Scientist: The binder covers a patch of strands and loops, edged by helices, on a DUF3788 domain-containing protein from Bacillota.

The target sequence is MENIKREELEKLVEIDKVNTFYNIVNEITKLYDMEQVWNNGGKKWTYEYKFRKSGKTLCAFYFKDNTLGFMIIFGKDERSKLEEIRNELSSDVLETYDNAQTYHDGKWVMFDITDNSILEDLKKLLLIKRKPNRK

The starting nanobody is QVQLVESGGGLVQAGGSLRLSCAASGILSSIYDMGWYRQAPGKERELVAGIYTSDGKQYYADSVKGRFTISRDNAKNTVYLQMNSLKPEDTAVYYCAAIEAGPVRDAYWGQGTQVTVSS

Folding the sequences together gives this model.
Amino acid sequence: MENIKREELEKLVEIDKVNTFYNIVNEITKLYDMEQVWNNGGKKWTYEYKFRKSGKTLCAFYFKDNTLGFMIIFGKDERSKLEEIRNELSSDVLETYDNAQTYHDGKWVMFDITDNSILEDLKKLLLIKRKPNRK
Amino acid sequence: QVQLVESGGGLVQAGGSLRLSCAASGILSSIYDMGWYRQAPGKERELVAGIYTSDGKQYYADSVKGRFTISRDNAKNTVYLQMNSLKPEDTAVYYCAAIEAGPVRDAYWGQGTQVTVSS
């Protein structure tokens, strides 16, 4: 899928959410040198914006009407690592994490993004999945 | 829409066996796999076993491997869970799930059937 322009995103979500999306993408890009790809969002979403390297996904953003989501999938070892840092994470992040269903291929955790308030926690979660590779 | 109806729960002594059934109906073309999950009081719902709709490959939680067997009757759109060597720790509400294909994991759930294993 070709790059989705800002004005297309602004048709779906408020400008403040579009600005938050770009800020979080910029913060992740500072830490991770990865492929960043737009895809069709499937049946329930309009757009997907995925960070991946060597066929492995770090995280993805999802857009639909009035909604910006941020998805991380936690495997068994990653869930164990999260338990080691549980006391470093905010109660809102933990509530979202604890309420997410674990399937055989991982715990699929979708965060509803309204502002930058959980950005530092998101960075801690990404570190569980992969060490930063950008120097 | 997918509807799931579980049956076969009940009370059983430790070491005993029980067979759960899950009959699926509705529009099943988008279902990637079907499985069983369980939830004990105060705990999150956890995977027990599952089976892919495409090739019939099975997967199991470590806690039930060797004791539980999942199977499918394609003609009846029914999935079975044979539970052998039951332990008090297996006591839970057992839910059938049908997992929808797509970029985001989502599921249809049954109403649940109680399994109680007494010592």
């Amino acid at each position: 899928m070709e790059n989705i322009k800002r004005e297309e995103l602004e048709k779906l979500v408020e400008i403040d959410k579009v600005n938050t999306f770009y800020n979080i993408v910029n913060e992740i890009t500072k830490l991770y040198d990865m492929e960043q790809v737009w895809n069709n969002g499937g049946k329930k979403w309009t757009y997907e914006y995925k960070f991946r390297k060597s066929g492995k996904t770090l995280c993805a953003f999802y857009f639909k009407d009035n909604t910006l989501g941020f998805m991380i999938i936690f495997g068994k070892d990653e869930r164990s690592k999260l338990e080691e840092i549980r006391n470093e994470l905010s109660s809102d992040v933990l509530e979202t994490y604890d309420n997410a269903q674990t399937y055989h291929d991982g715990k699929w955790v979708m965060f509803d993004i309204t502002d930058n308030s959980i950005l530092e926690d998101l960075k801690k979660l990404l570190l569980i999945k992969r060490k930063p590779n950008r120097k | 829409q997918v509807q799931l109806v579980e049956s076969g729960g009940g009370l059983v002594q430790a070491g005993g066996s029980l067979r759960l059934s899950c009959a699926a109906s509705g529009i099943l073309s988008s279902i990637y796999d079907m499985g069983w999950y369980r939830q004990a009081p105060g705990k999150e719902r956890e995977l027990v076993a599952g089976i892919y709709t495409s090739d019939g490959k099975q997967y199991y939680a470590d806690s039930v491997k060797g004791r539980f067997t999942i199977s499918r009757d394609n003609a009846k759109n029914t999935v079975y869970l044979q539970m052998n060597s039951l332990k008090p720790e297996d006591t839970a509400v057992y839910y059938c799930a049908a997992i929808e294909a797509g970029p985001v994991r989502d599921a249809y759930w049954g109403q649940g059937t109680q399994v109680t294993v007494s010592s």

What does that surface offer?

Colleague: Numbering each chain sequentially, the target has a lysine-bearing loop at G41 to W45, a hydrophobic patch formed by W45, Y62, M71 and M110, and another loop presenting Q101, Y103, H104 and D105, near W108. The structures and binding effects here are all predicted by computation, and none is measured. Each variant is compared with the template, the best design so far.

Scientist: What happens with Y59R and R105S in the binder?

Colleague: The pair is computed to be strongly unfavorable, with no reliable binding pose. In the template, CDR2's Y59 rests against target H104, while CDR3's R105 lies along target Y103 and W108 and forms a salt bridge with D105. Serine probably cannot cover those rings, but either mutation could be responsible.

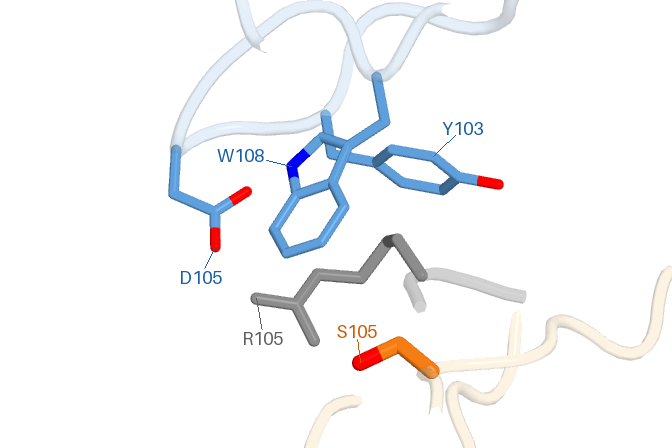
R105S laid onto the template's pose near target Y103, D105 and W108, with the old side chain gray, the new one orange and target residues blue. In every panel, a dashed line is a polar contact in that particular model; only those that persist from model to model count as bonds in the text.

Scientist: And R105K alone?

Colleague: That is computed to be about neutral, so the template stays. Lysine also has a long carbon stem and a positive tip, and it keeps the contacts with target Y103, W108 and D105.

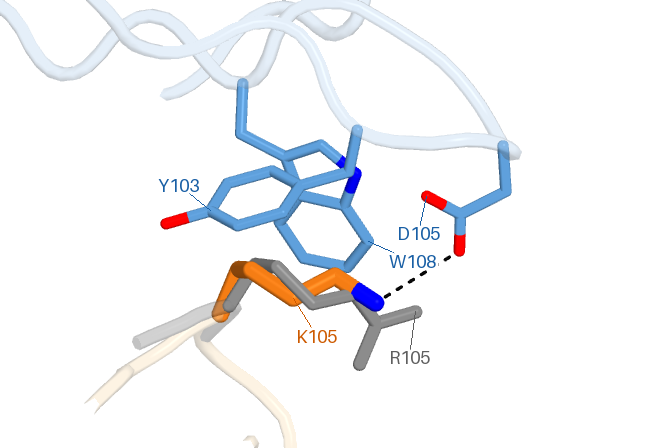
R105K beside target Y103, D105 and W108.

Scientist: How about P103Y, V104L and R105N, all in CDR3?

Colleague: Together they are computed to be highly unfavorable, and no dependable pose emerges. Binder P103 normally sits against target G42, and V104 fills the hydrophobic patch. Larger side chains may crowd that fit, while asparagine offers less nonpolar surface than arginine.

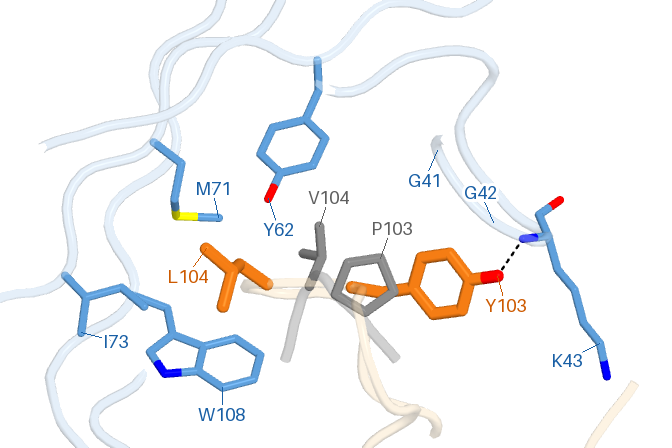
P103Y and V104L with target G42, Y62, M71 and W108.

Scientist: What about Y59N, P103F, R105L and A107M?

Colleague: This set is also computed to be very unfavorable, leaving the pose uncertain. It alters the binder residues facing target H104, G42 and W108, plus A107, which only grazes target Y103. No single cause can be separated out.

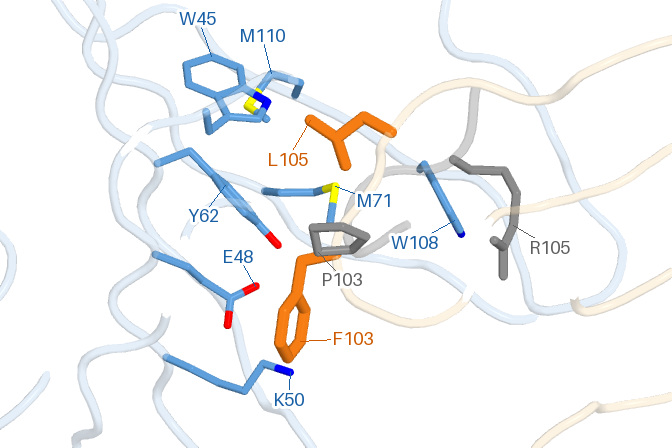
P103F and R105L near target W45, Y62, M71, W108 and M110.

Scientist: Suppose the mutations are Y52T, Y59S and R105E.

Colleague: The effect is computed to be strongly unfavorable, again without a trustworthy pose. Both CDR2 tyrosines contact target H104 in the template, Y52 with a hydrogen bond as well. Removing both rings while placing a negative charge near target D105 could weaken neighboring parts of the interface at once.

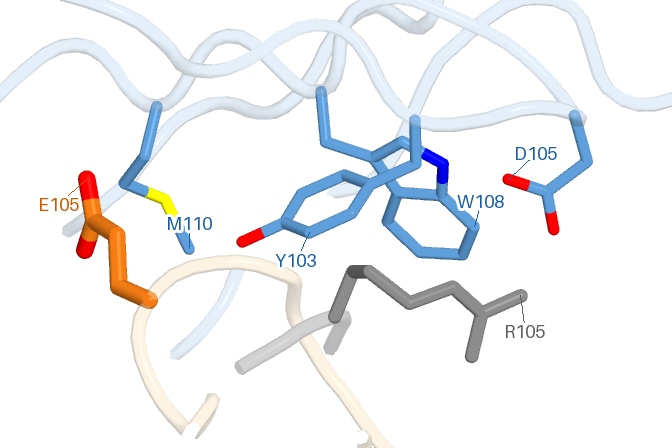
R105E laid onto the template's pose near target Y103, D105, W108 and M110.

Scientist: And Y52E, Y59W and R105V?

Colleague: They are computed to make little difference, and the template is kept. Binder E52 has no stable contact, but W59 stays against target H104, and binder D33 gains a hydrogen bond to it. V105 still touches target Y103 and W108. The salt bridge to D105 therefore seems dispensable, at least in this combination.

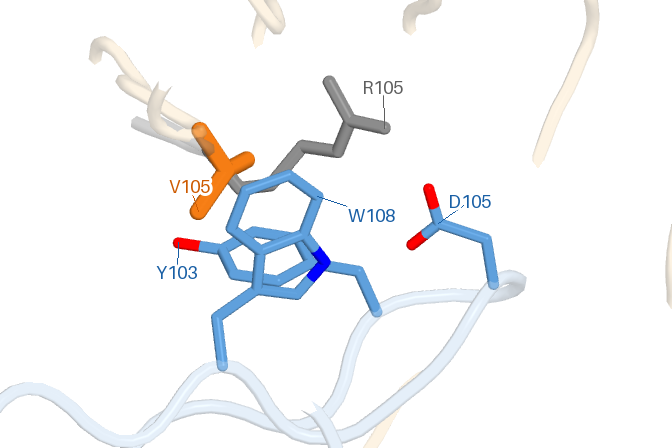
R105V beside target Y103, D105 and W108.

Scientist: What do Y52T and A107Y do?

Colleague: They are computed to be unfavorable, and the binder adopts a different pose. Position 52 loses target H104 and merely brushes D105, while position 107 goes from grazing target Y103 to grazing K43. Neither new side chain finds a substantial partner.

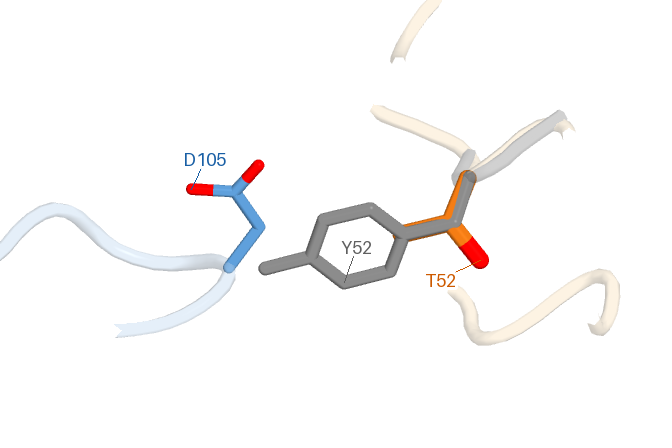
Y52T near target D105, with the old binder laid onto the new pose.

Scientist: What about I99L in CDR3?

Colleague: It is computed to be favorable and becomes the template. Leucine lies against target Y103 as isoleucine does, and the binder's framework Y37 now reaches that ring too. Moving the side-chain branch may improve the fit, though the Y37 contact also appears in both neutral variants and cannot explain the gain alone.

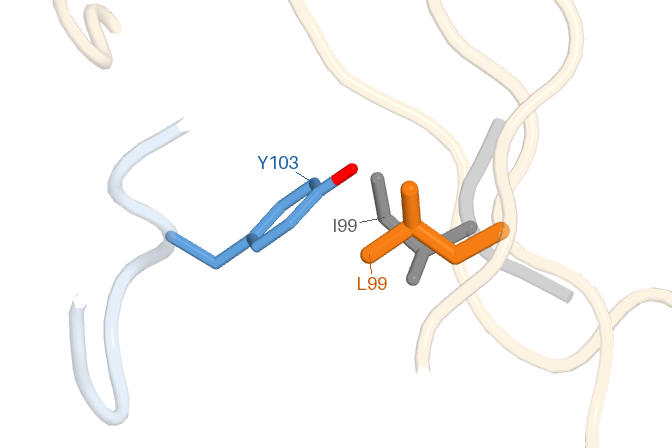
I99L beside target Y103.

Scientist: And A107P on that template?

Colleague: This one is computed to be strongly unfavorable. Both alanine and proline contact target Y103, so the contacts do not explain it. Proline restricts the backbone and removes its amide hydrogen, which might disturb the base of CDR3.

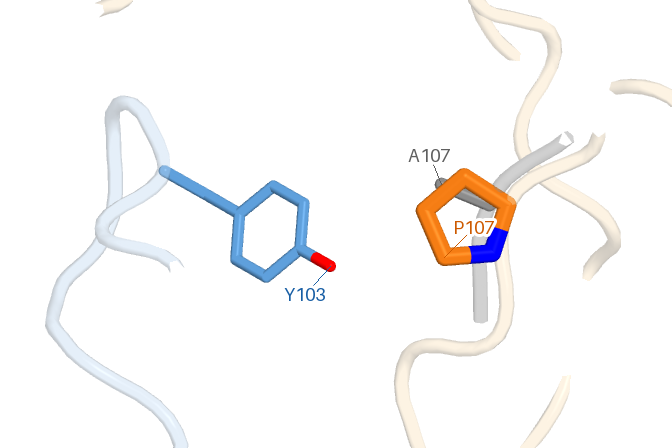
A107P beside target Y103.

Scientist: How does D106G fare?

Colleague: It is computed to be unfavorable. Binder D106 rests against target K44 and forms a salt bridge with it, whereas glycine hardly reaches it. Binder E100 also loses its salt bridge to target K43. A side chain at 106 may help seat CDR3 against these lysines.

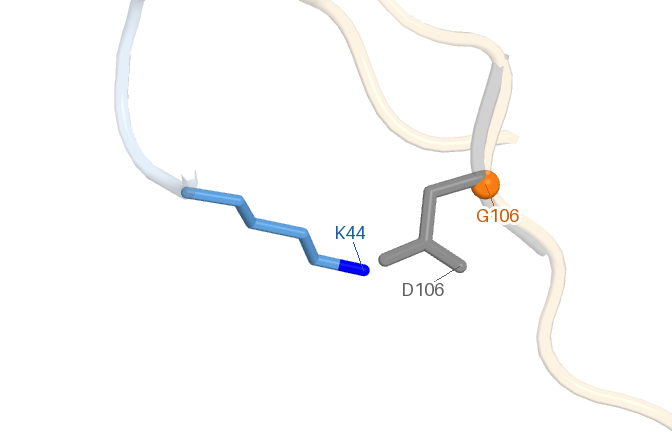
D106G beside target K44.

Scientist: What about Y59F with P103W?

Colleague: That combination is computed to be unfavorable. Binder F59 preserves the contact with target H104, but W103 meets target Y62 in place of G41 and G42. Compact proline plausibly suits that glycine stretch better, although the pair does not isolate its effect.

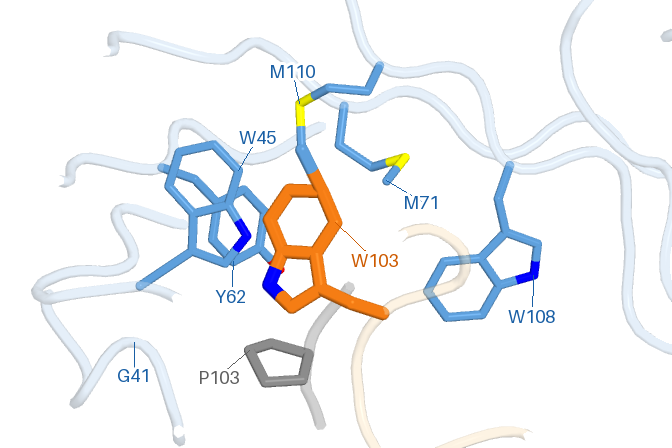
P103W near target G41, W45, Y62 and M71, with the old binder laid onto the new pose.

Scientist: And P103E with R105L?

Colleague: These are computed to be unfavorable as well. Binder E103 moves from the target's glycines to N40, and L105 keeps target W108 but loses Y103 and D105. Between them, binder V104 gives up target W45 and M110 and touches G41. Despite some new contacts elsewhere, this suggests a poorer fit in the hydrophobic patch.

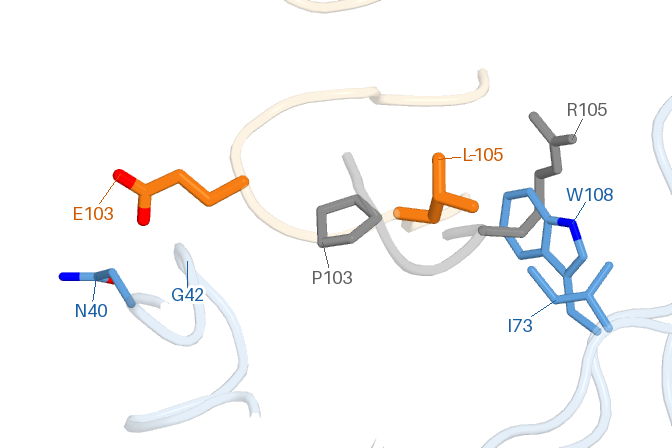
P103E and R105L near target N40, G42 and W108, with the old binder laid onto the new pose.

Scientist: What comes of D33S and G102D?

Colleague: The pair is computed to be favorable and is carried forward. In CDR1, position 33 loses only a glancing contact with target H104. In CDR3, G102 has no steady partner, but D102 lies against target G42 and K43 and hydrogen-bonds to the K43 backbone. An acidic group suits this lysine-bearing loop, though D33S may contribute too.

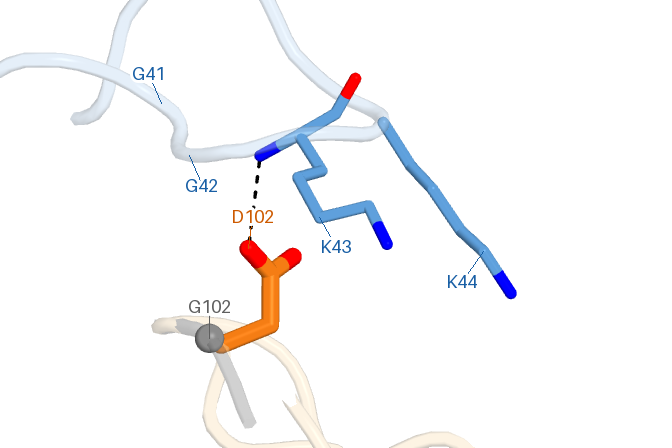
G102D beside target G41, G42, K43 and K44.

Scientist: How about Y52F, T53S, A101R and D106L?

Colleague: Collectively they are computed to be favorable, giving a new template. Binder F52 trades a hydrogen bond for ring contact with target H104, which binder Y32 now touches too. L106 gives up the salt bridge and lies along target K43 and K44, whose carbon stems can suit a nonpolar partner. Binder positions 53 and 101 have no lasting contacts before or after. Set beside D106G, this suggests that 106 needs substance more than charge, but no mutation can take sole credit.

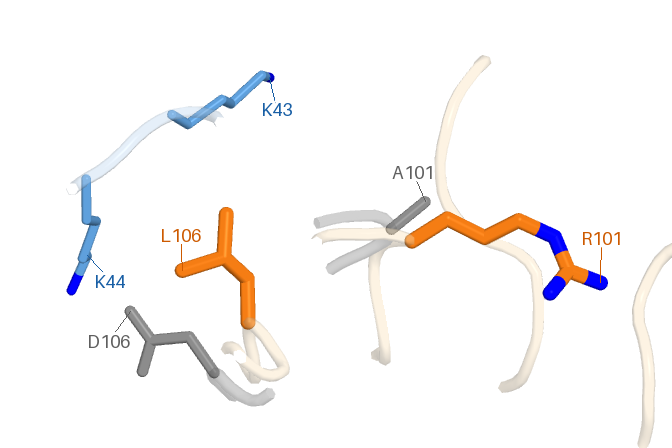
D106L and A101R with target K43 and K44.

Scientist: What happens with Y32P, Y59N, V104I and L106V?

Colleague: The result is computed to be heavily unfavorable, and the pose shifts. Binder P32 loses target H104, although N59 keeps it and hydrogen-bonds to its backbone. I104 exchanges target M110 for G41, and V106 retains only K44. The framework also loses the salt bridge from E44 to target K107 and the backbone hydrogen bond from R45 to target Q101. New contacts around target H104 and D105 apparently do not compensate.

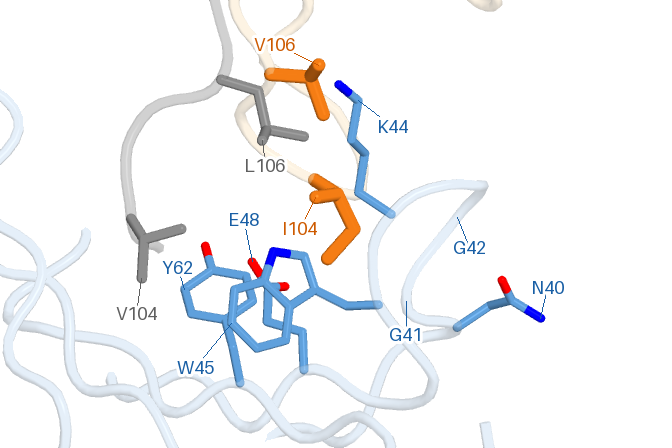
V104I and L106V near target G41, K44, W45 and Y62, with the old binder laid onto the new pose.

Scientist: And S30D, D102E and A107V?

Colleague: This trio is computed to be favorable and becomes the template. In CDR1, D30 turns a faint contact with target K43 into a salt bridge. Binder E102 keeps the K43 backbone hydrogen bond and lies along that residue, while V107 stays against target Y103 as binder L99 eases away from it. More extensive pairing with K43 is a plausible reason for the gain.

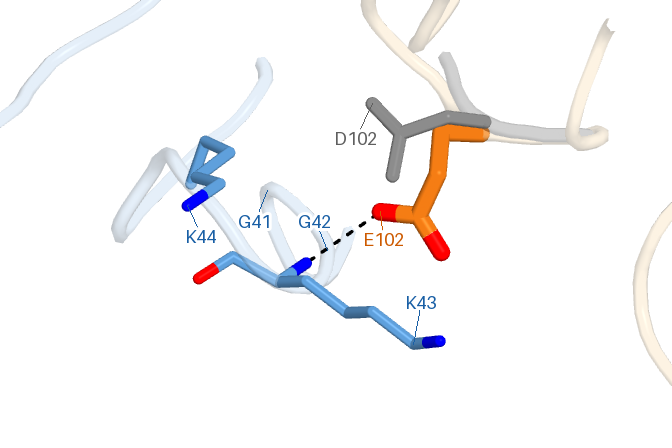
D102E beside target G41, G42, K43 and K44.

Scientist: What about Y32Q, Y59I, L99W and P103D?

Colleague: They are computed to be strongly unfavorable, with no reliable pose. The binder loses two aromatic rings near target H104 and gains a bulky one near target Y103. It also loses P103, which fits against target G41 and G42 while its backbone hydrogen-bonds to Y62. Any of these could matter.

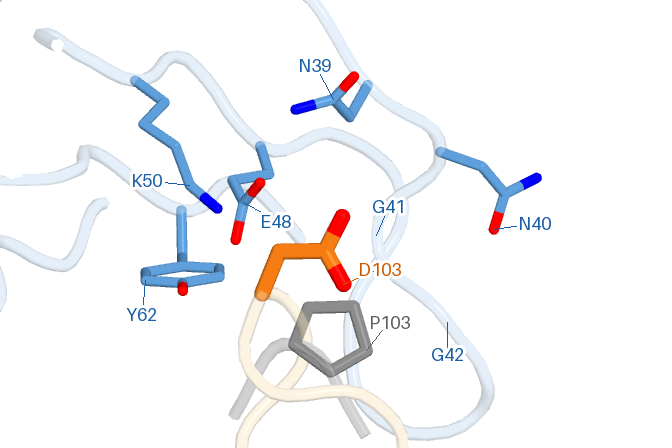
P103D near target G41, G42, E48 and Y62.

Scientist: And L99Q, P103G and R105L?

Colleague: That variant is computed to be very unfavorable, and its pose is unresolved. Binder L99 only skims target Y103 and H104 in the template, but glycine at 103 could loosen the loop carrying V104, and leucine at 105 cannot pair with target D105. Their separate effects are unknown.

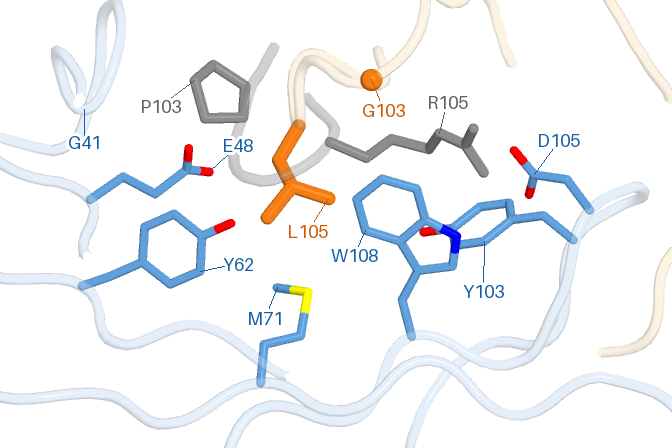
P103G and R105L laid onto the template's pose near target G41, Y62, Y103, D105 and W108.

Scientist: Which design comes out best overall?

Colleague: The template carrying S30D, D33S, Y52F, T53S, I99L, A101R, G102E, D106L and A107V. It is computed to be far more favorable than the start, with a confidently predicted interface.

Its sequence is QVQLVESGGGLVQAGGSLRLSCAASGILSDIYSMGWYRQAPGKERELVAGIFSSDGKQYYADSVKGRFTISRDNAKNTVYLQMNSLKPEDTAVYYCAALEREPVRLVYWGQGTQVTVSS

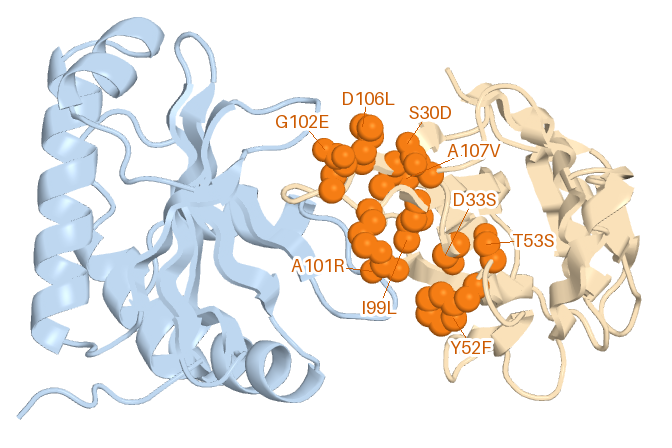
The whole final complex, with the target pale blue, the binder pale orange and side chains that differ from the start as orange spheres.

Scientist: So what does this target want from a binder?

Colleague: The predictions favor a CDR3 with proline at 103 against the target's glycines and valine at 104 in the patch of W45, Y62, M71 and M110. Binder 105 should cover target Y103 and W108, with arginine or lysine also pairing with D105. Acidic residues at binder 30, 100 and 102 suit target K43, and leucine at 106 suits K44. Modest nonpolar side chains at binder 99 and 107 fit near target Y103, and aromatics at 52 and 59 suit target H104.

The framework contributes too, with Y37, R45 and W109 at target Q101, L47 at H104, and E44 and D62 pairing with target K107 and K76.

The predictions argue against proline at binder 107 and glycine at 106. They also discourage replacing binder P103 or V104, or removing both CDR2 rings, though that evidence comes only from combined mutations.